# Mutating a nanobody against Multimerin-2

The starting design is a 126-residue nanobody that lies across β-strands of its target, Multimerin-2 from the scallop *Mizuhopecten yessoensis*. All structures and binding outcomes here are computed, not measured.

Target sequence: MNNGHDYHPSTGEFTCDVAGMYLFTLSANVSPGHEMLFCMKYNGHHWRYMAASGSGSHHQTASVSALYRMKHGDIMTVELTRNTDNTMATTTFEGVLLY

Starting design: DVQLVESGGGLVQAGGSLRVSCAASGRTFLLAVMGWFRQAPGKEREFVAAILWPDGNTYYADSVKGRFTISRDSAKNTVYLQMNSLKPEDTAVYYCAAAVNFDTDYVGYPGQYSYWGQGTQVTVSS

Folding the sequences together gives this model.
């Protein structure tokens, strides 16, 4: 459930409209042999890192959920901070107002 | 899958300086943070300093600000702690710590760190 707010998939940004406590969830599915480091950034500041690694012969899914208090106009973005090569991962990034 | 090895501990007089280092090896590509904790006899482990690996931002406990400097050599996957103006209360085992999943709002919380070294003793005599 998303109480309003404004994720823009083409930019990887979430812009807060209604101030409150948000649950952010980031998930990535990573191909075998690849390693990726993601970071959720609050107003450009590095907040929460998530490592994702595909090992063995299987895709691996990594996910993180974390709470953050947002004010009107605050922006949460996802950065791919490191990647072992230019391989893309399937990612999901969502923010949900809780209260 | 990440190993941390500290070095450089020893005995030093109050007011002196010492540098400890920590080398990371193994699967280090995804390191987000490296840092230092310390534990004196009979006390809980406490945060000293940390450095974010991708951007180099640093964090310090209030008790060491202005005296200790954390730095890194990214090519060697090594973090350094330069300790100046040492006091007897700095006597402790210094532990290197690291993580790949990390919340920067809780930098001083040991539970944020997945990898730990075995520690190096620093003794400051008066």
């Amino acid at each position: 459930m998303n109480n309003g707010h404004d994720y823009h998939p083409s930019t990887g940004e979430f812009t807060c409209d209604v101030a409150g406590m948000y649950l952010f969830t980031l998930s990535a599915n990573v191909s075998p042999g690849h390693e990726m480091l993601f970071c959720m950034k609050y107003n450009g500041h590095h907040w929460r890192y998530m490592a994702a690694s595909g090992s063995g012969s299987h895709h691996q899914t990594a996910s993180v959920s974390a709470l953050y208090r947002m004010k009107h106009g605050d922006i949460m973005t996802v950065e791919l901070t490191r990647n072992t090569d230019n391989t893309m991962a399937t990612t999901t990034f969502e923010g949900v107002l809780l209260y | 899958d990440v190993q941390l090895v500290e070095s450089g501990g020893g005995l030093v007089q109050a007011g002196g300086s010492l540098r400890v280092s920590c080398a990371a090896s193994g699967r280090t590509f995804l390191l987000a943070v490296m840092g230092w904790f310390r534990q004196a006899p009979g006390k809980e482990r406490e945060f000293v300093a940390a450095i974010l690996w991708p951007d180099g931002n640093t964090y310090y406990a209030d008790s060491v600000k202005g005296r200790f400097t954390i730095s890194r050599d990214s090519a060697k996957n090594t973090v350094y702690l330069q300790m100046n103006s040492l006091k007897p209360e700095d006597t402790a085992v210094y532990y290197c710590a690291a993580a790949v999943n990390f919340d920067t709002d809780y930098v001083g919380y040991p539970g944020q760190y997945s990898y730990w070294g075995q520690g190096t003793q620093v003794t400051v005599s008066s």

Residues are numbered sequentially along each chain, not by an antibody scheme. In the binder's CDR1 loop, R27 forms a salt bridge with target E35, while F29 and L30 pack nearby. CDR2 sits by target H46, Y49 and T81, and CDR3 hydrogen-bonds along the target stretch from H46 to A51.

## Trial 1: T104V

Binder T104 packs on target W47 and hydrogen-bonds to the backbone of H46 and W47. Would T104V strengthen the predicted grip?

No, predicted binding stays roughly where it was, so threonine remains. Valine loses the side-chain hydrogen bonds but keeps the backbone-to-backbone bond with W47 and packs on target H46, W47 and Y49. The extra packing may offset the missing hydroxyl.

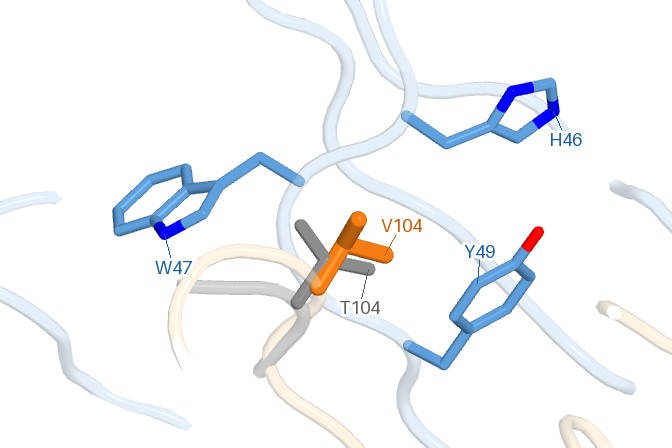
T104V beside target H46, W47 and Y49, with the old side chain gray, the new one orange and target residues blue. Throughout, dashed lines are the polar contacts of just the one model drawn; some don't hold up in repeat predictions, and the text doesn't count them.

## Trial 2: D55H

Binder D55, in CDR2, packs against target H46 and hydrogen-bonds to it. How does D55H affect modelled binding?

It improves, and this becomes the best design so far. Histidine hydrogen-bonds to target H46, Y49 and E79 and packs on H46, Y49 and T81. A ring that can donate and accept hydrogen bonds probably suits this aromatic, polar patch, and an acid near E79 is removed.

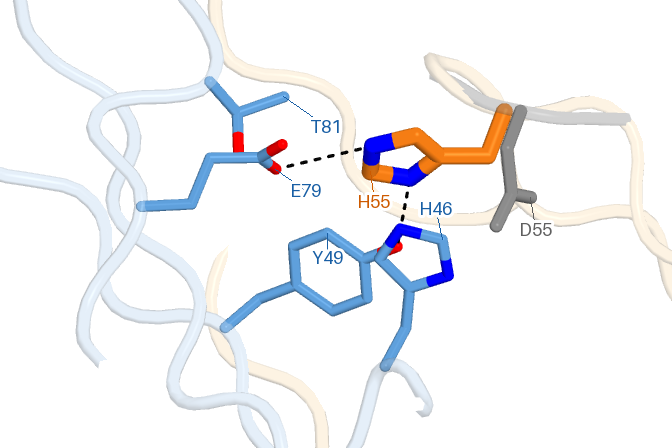
D55H with target H46, Y49, E79 and T81.

## Trial 3: T104V

With H55 in place, binder T104 still bonds to the backbone of target H46 and W47. Is the design a worse predicted binder after T104V?

No, it is expected to bind about the same, and the mutation is dropped. Valine again trades hydrogen bonds for packing, apparently evenly, while binder L52 gains contact with target H46.

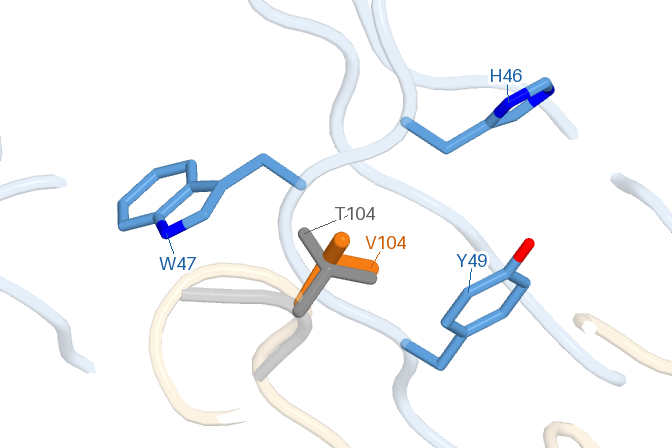
T104V with target H46, W47 and Y49.

## Trial 4: Q112W

Binder Q112, in CDR3, has no lasting contact with the target. Would Q112W tighten the modelled grip?

Yes, predicted binding strengthens, and W112 joins H55 in the best design so far. Tryptophan packs on target R48. Its broad ring plausibly offers the arginine a surface for cation–π attraction.

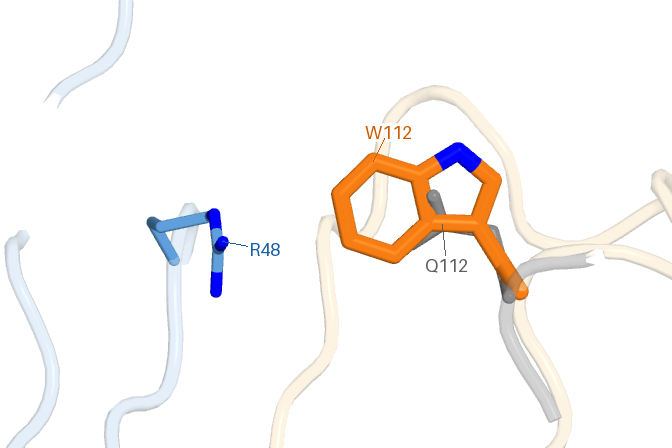
Q112W with target R48.

## Trial 5: F29Y

Binder F29 packs on target E35, R82, N83 and T84, and its backbone hydrogen-bonds to R82. What does F29Y do to predicted binding?

It suffers badly, so F29 stays. No reliable bound arrangement emerges, leaving no new contacts to interpret. The added hydroxyl may be hard to accommodate at this site.

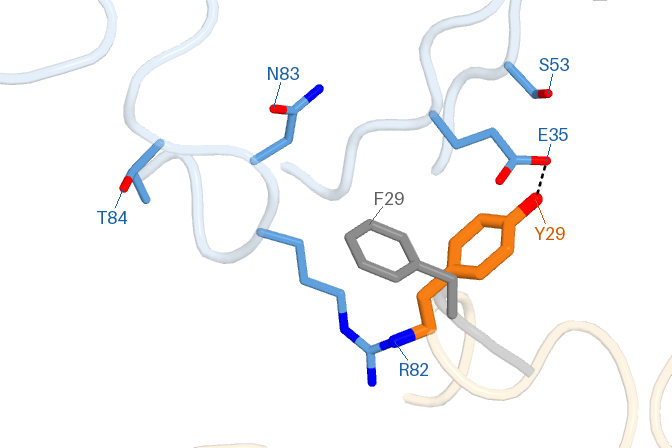
F29Y with target E35, S53, R82, N83 and T84.

## Trial 6: H55Y

Binder H55 hydrogen-bonds to target H46, Y49 and E79 and also touches T81. Does H55Y make a worse predicted binder?

Yes, far worse, and histidine is retained. Tyrosine packs on the same residues and bonds to E79 and T81, but the bonds to H46 and Y49 vanish, as does binder L52's packing on Y49. Histidine's smaller ring probably places its polar atoms better.

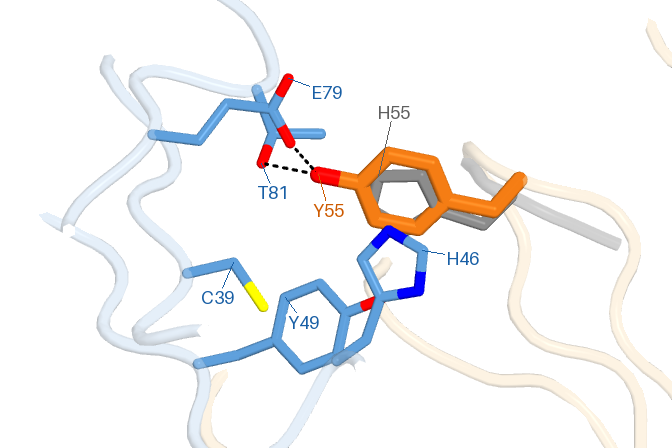
H55Y with target C39, H46, Y49, E79 and T81.

## Trial 7: F29H

Binder F29 rests against target E35 and R82 to T84. Would F29H strengthen the computed grip?

No, it weakens the predicted grip and is discarded. Histidine keeps the backbone bond to R82 but none of the packing. Together with tyrosine's result, this suggests that polar rings fit poorly here.

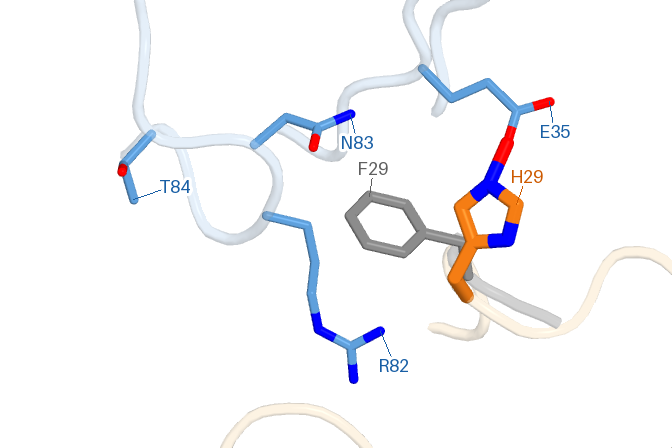
F29H with target E35, R82, N83 and T84.

## Trial 8: P54I

Binder P54, in CDR2, packs on target T81. What effect does P54I have on expected binding?

It is strongly unfavourable, so proline stays. Isoleucine loses T81 and only grazes target R82. Proline restricts the backbone and may hold the loop in a shape that positions neighbouring H55.

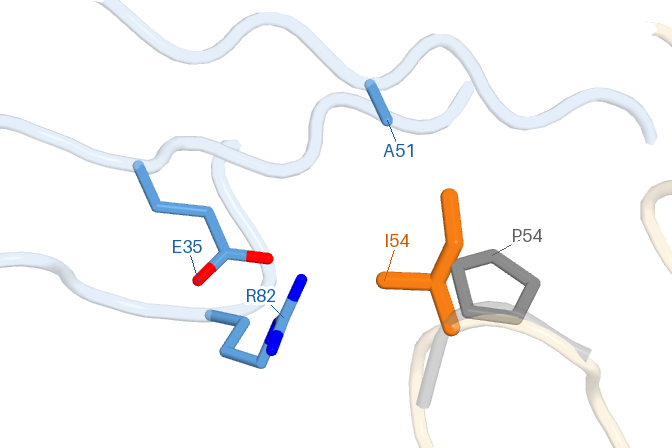
P54I with target E35, A51 and R82, the old binder overlaid on the new pose.

## Trial 9: F102M

Binder F102, in CDR3, packs on target Y49 and shares a backbone hydrogen bond with it. Is the design a poorer predicted binder after F102M?

Yes, it is modelled to bind worse, and F102 is kept. The backbone bond survives but the packing disappears, although binder A32 gains contact with target L37. Flexible methionine seems a poor substitute for ring-to-ring contact.

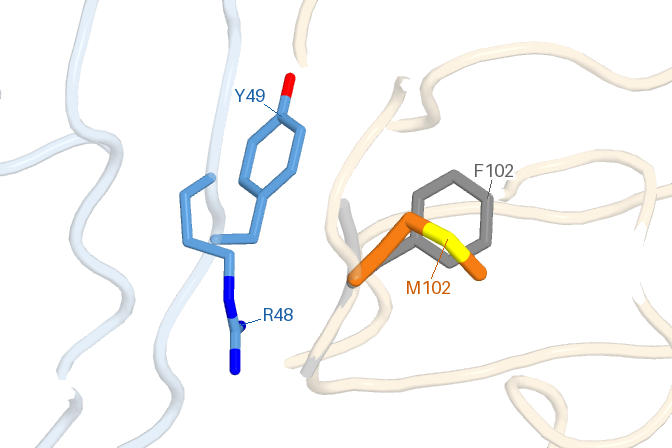
F102M with target R48 and Y49.

## Trial 10: D105N

Binder D105 only brushes target W47 and Y68. Would D105N firm up the predicted grip?

No, modelled binding is about level, and aspartate remains. Asparagine touches the same residues just as lightly, suggesting that the charge matters little at this edge of the interface.

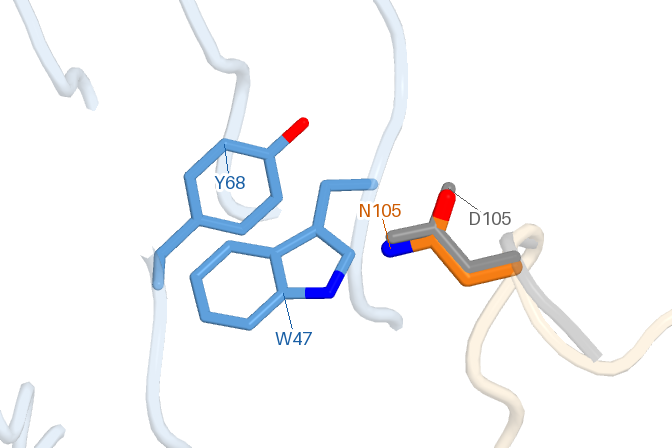
D105N with target W47 and Y68.

## Trial 11: V100K

Binder V100, in CDR3, packs on target A51. How does predicted binding respond to V100K?

It improves, and K100 joins H55 and W112 in the best design so far. Lysine only skims target L37, Y49 and A51, while binder A32 gains packing on L37. That contact also appeared with F102M, so the contacts do not clearly explain the gain.

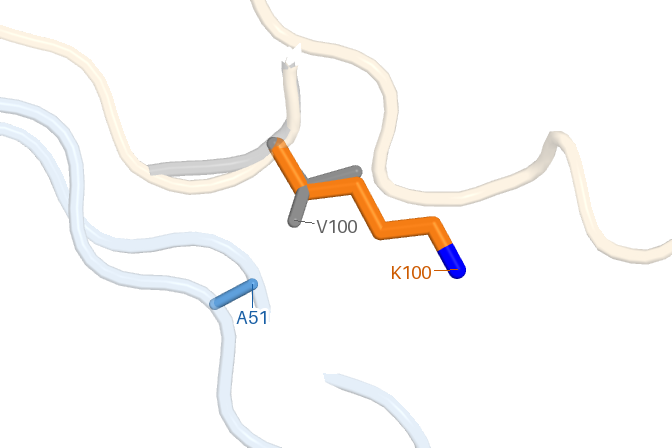
V100K with target A51.

## Trial 12: T104V

Alongside K100, binder T104 retains its bonds to target H46 and W47. Does T104V now give a worse predicted binder?

No, it is computed to bind about the same and is set aside. Valine again packs on target H46, W47 and Y49 and keeps the backbone bond with W47, so the hydroxyl appears dispensable.

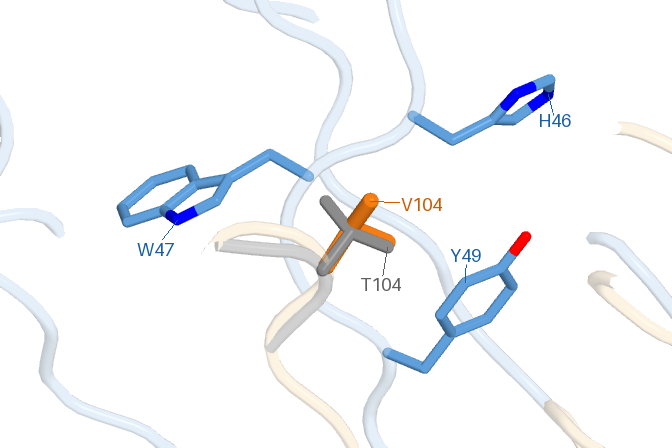
T104V with target H46, W47 and Y49.

## Trial 13: T104N

The side chain of binder T104 bonds to the backbone of both target H46 and W47. Would T104N strengthen the expected grip?

No, predicted binding hardly moves, and threonine stays. Asparagine's side chain bonds only to H46, but packing on W47 and the backbone-to-backbone bond persist. These features, shared with threonine and valine, probably matter more than polarity.

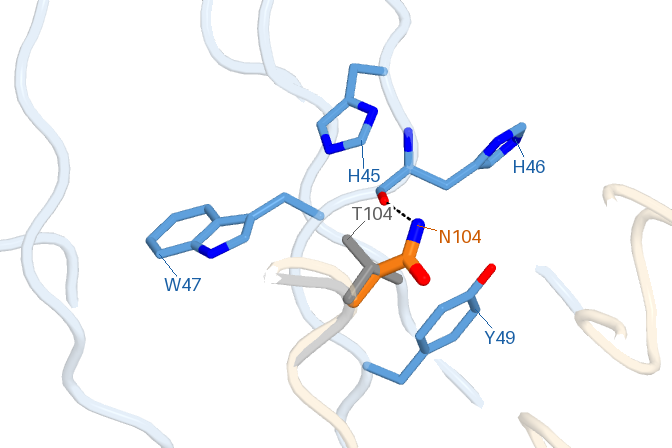
T104N with target H45, H46, W47 and Y49.

## Trial 14: L31F

Binder L31, in CDR1, makes only glancing contact with target L37. What is the effect of L31F on modelled binding?

It suffers, so leucine is retained. Phenylalanine touches L37 just as faintly, and the contacts leave the loss unexplained. The larger ring might disturb the loop's own packing.

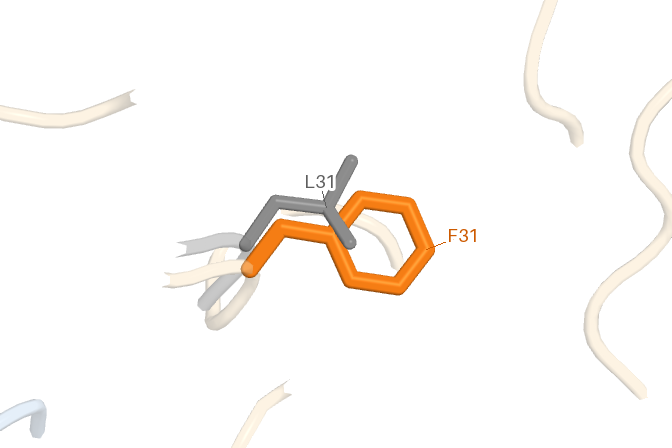
A close-up of L31F, with no target residue near enough to draw.

## Trial 15: F29L

Binder F29 spans target E35, R82, N83 and T84. Is the design a weaker predicted binder after F29L?

No, it is expected to bind about the same, and F29 remains. Leucine packs only on T84, the backbone bond to R82 goes, and binder A32 loses target L37. Since tyrosine and histidine both did harm, nonpolar character may matter more than any particular contact.

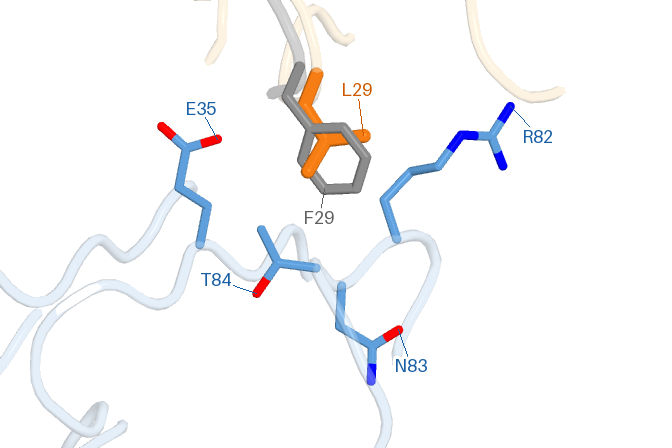
F29L with target E35, R82, N83 and T84.

## Trial 16: N101E

Binder N101, in CDR3, hydrogen-bonds to the backbone of target A51. Would N101E improve the modelled grip?

No, it greatly weakens predicted binding and is dropped. Glutamate holds no consistent target contact, and binder A32 loses target L37. Longer, charged and unable to donate a side-chain hydrogen bond, it probably cannot replace the amide.

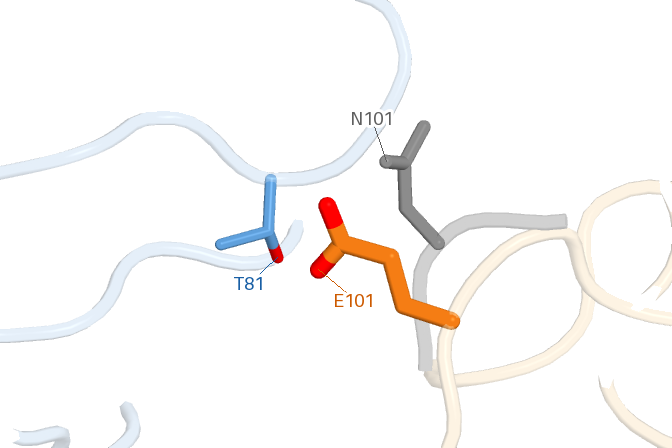
N101E with target T81, the old binder overlaid on the new pose.

## Trial 17: D103L

Binder D103 hydrogen-bonds to target W47 and packs on R48. How does D103L change computed binding?

It falls sharply, so aspartate stays. Leucine packs on both residues but loses the hydrogen bond, and new bonds from binder N57 to target H46 and binder D105 to target W47 fail to compensate. Losing a negative charge beside R48 may add to the cost.

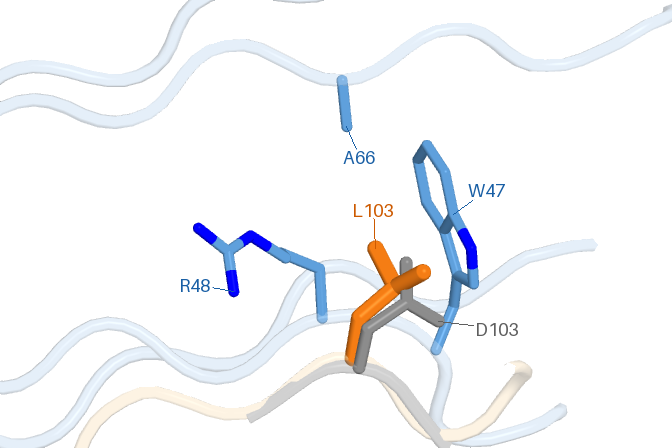
D103L with target W47, R48 and A66.

## Trial 18: L31A

Binder L31 lies just within reach of target L37. Does L31A leave a worse predicted binder?

Yes, much worse, and it is discarded. Alanine still grazes L37, but binder F29 loses its packing on target E35, R82 and N83. Binder L30, K100 and T104 gain packing on target R82, A51 and Y49, respectively. With both larger and smaller replacements harmful, leucine may be the right size to brace CDR1.

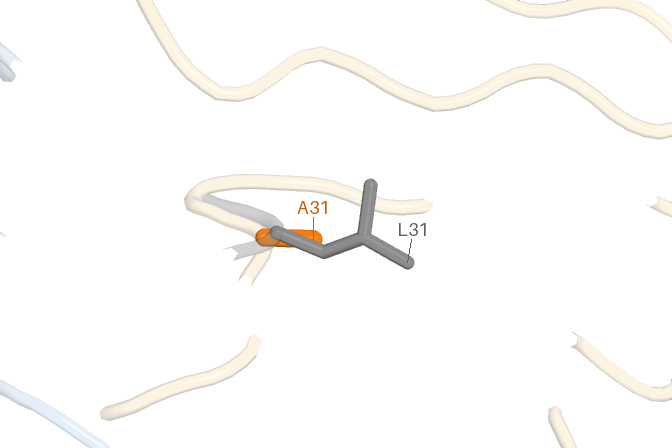
A close-up of L31A, with no target residue near enough to draw.

## The resulting design

The best design overall carries D55H/V100K/Q112W. It is predicted to bind far better than the start, with a confidently modelled interface.

Final design: DVQLVESGGGLVQAGGSLRVSCAASGRTFLLAVMGWFRQAPGKEREFVAAILWPHGNTYYADSVKGRFTISRDSAKNTVYLQMNSLKPEDTAVYYCAAAKNFDTDYVGYPGWYSYWGQGTQVTVSS

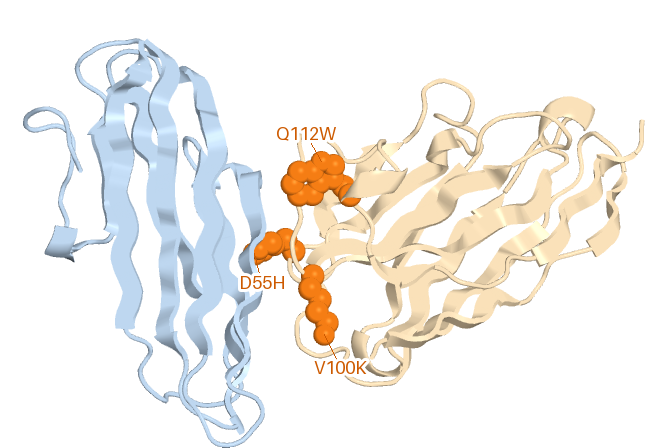
The final complex, with the target pale blue, the binder pale orange and the changed side chains as orange spheres.

## What this target wants from a binder

Along the target's H46 to A51 strand, the predictions favor backbone pairing from binder positions 102 and 104, supported by an amide at 101, an aromatic ring at 102 and aspartate at 103. They also favor tryptophan at 112 against target R48 and, for unclear reasons, lysine at 100. Binder position 104 tolerates threonine, valine or asparagine, and 105 accepts aspartate or asparagine.

In CDR2, they favor proline at 54 and histidine at 55, which links target H46, Y49 and E79. In CDR1, they favor nonpolar phenylalanine or leucine at 29 and leucine at 31. Binder R27 and L30 contact target E35 in both the starting and final designs, but neither is tested.

The changes to avoid in the binder, on these predictions, are polar rings at 29, phenylalanine or alanine at 31, isoleucine at 54, tyrosine at 55, glutamate at 101, methionine at 102 and leucine at 103.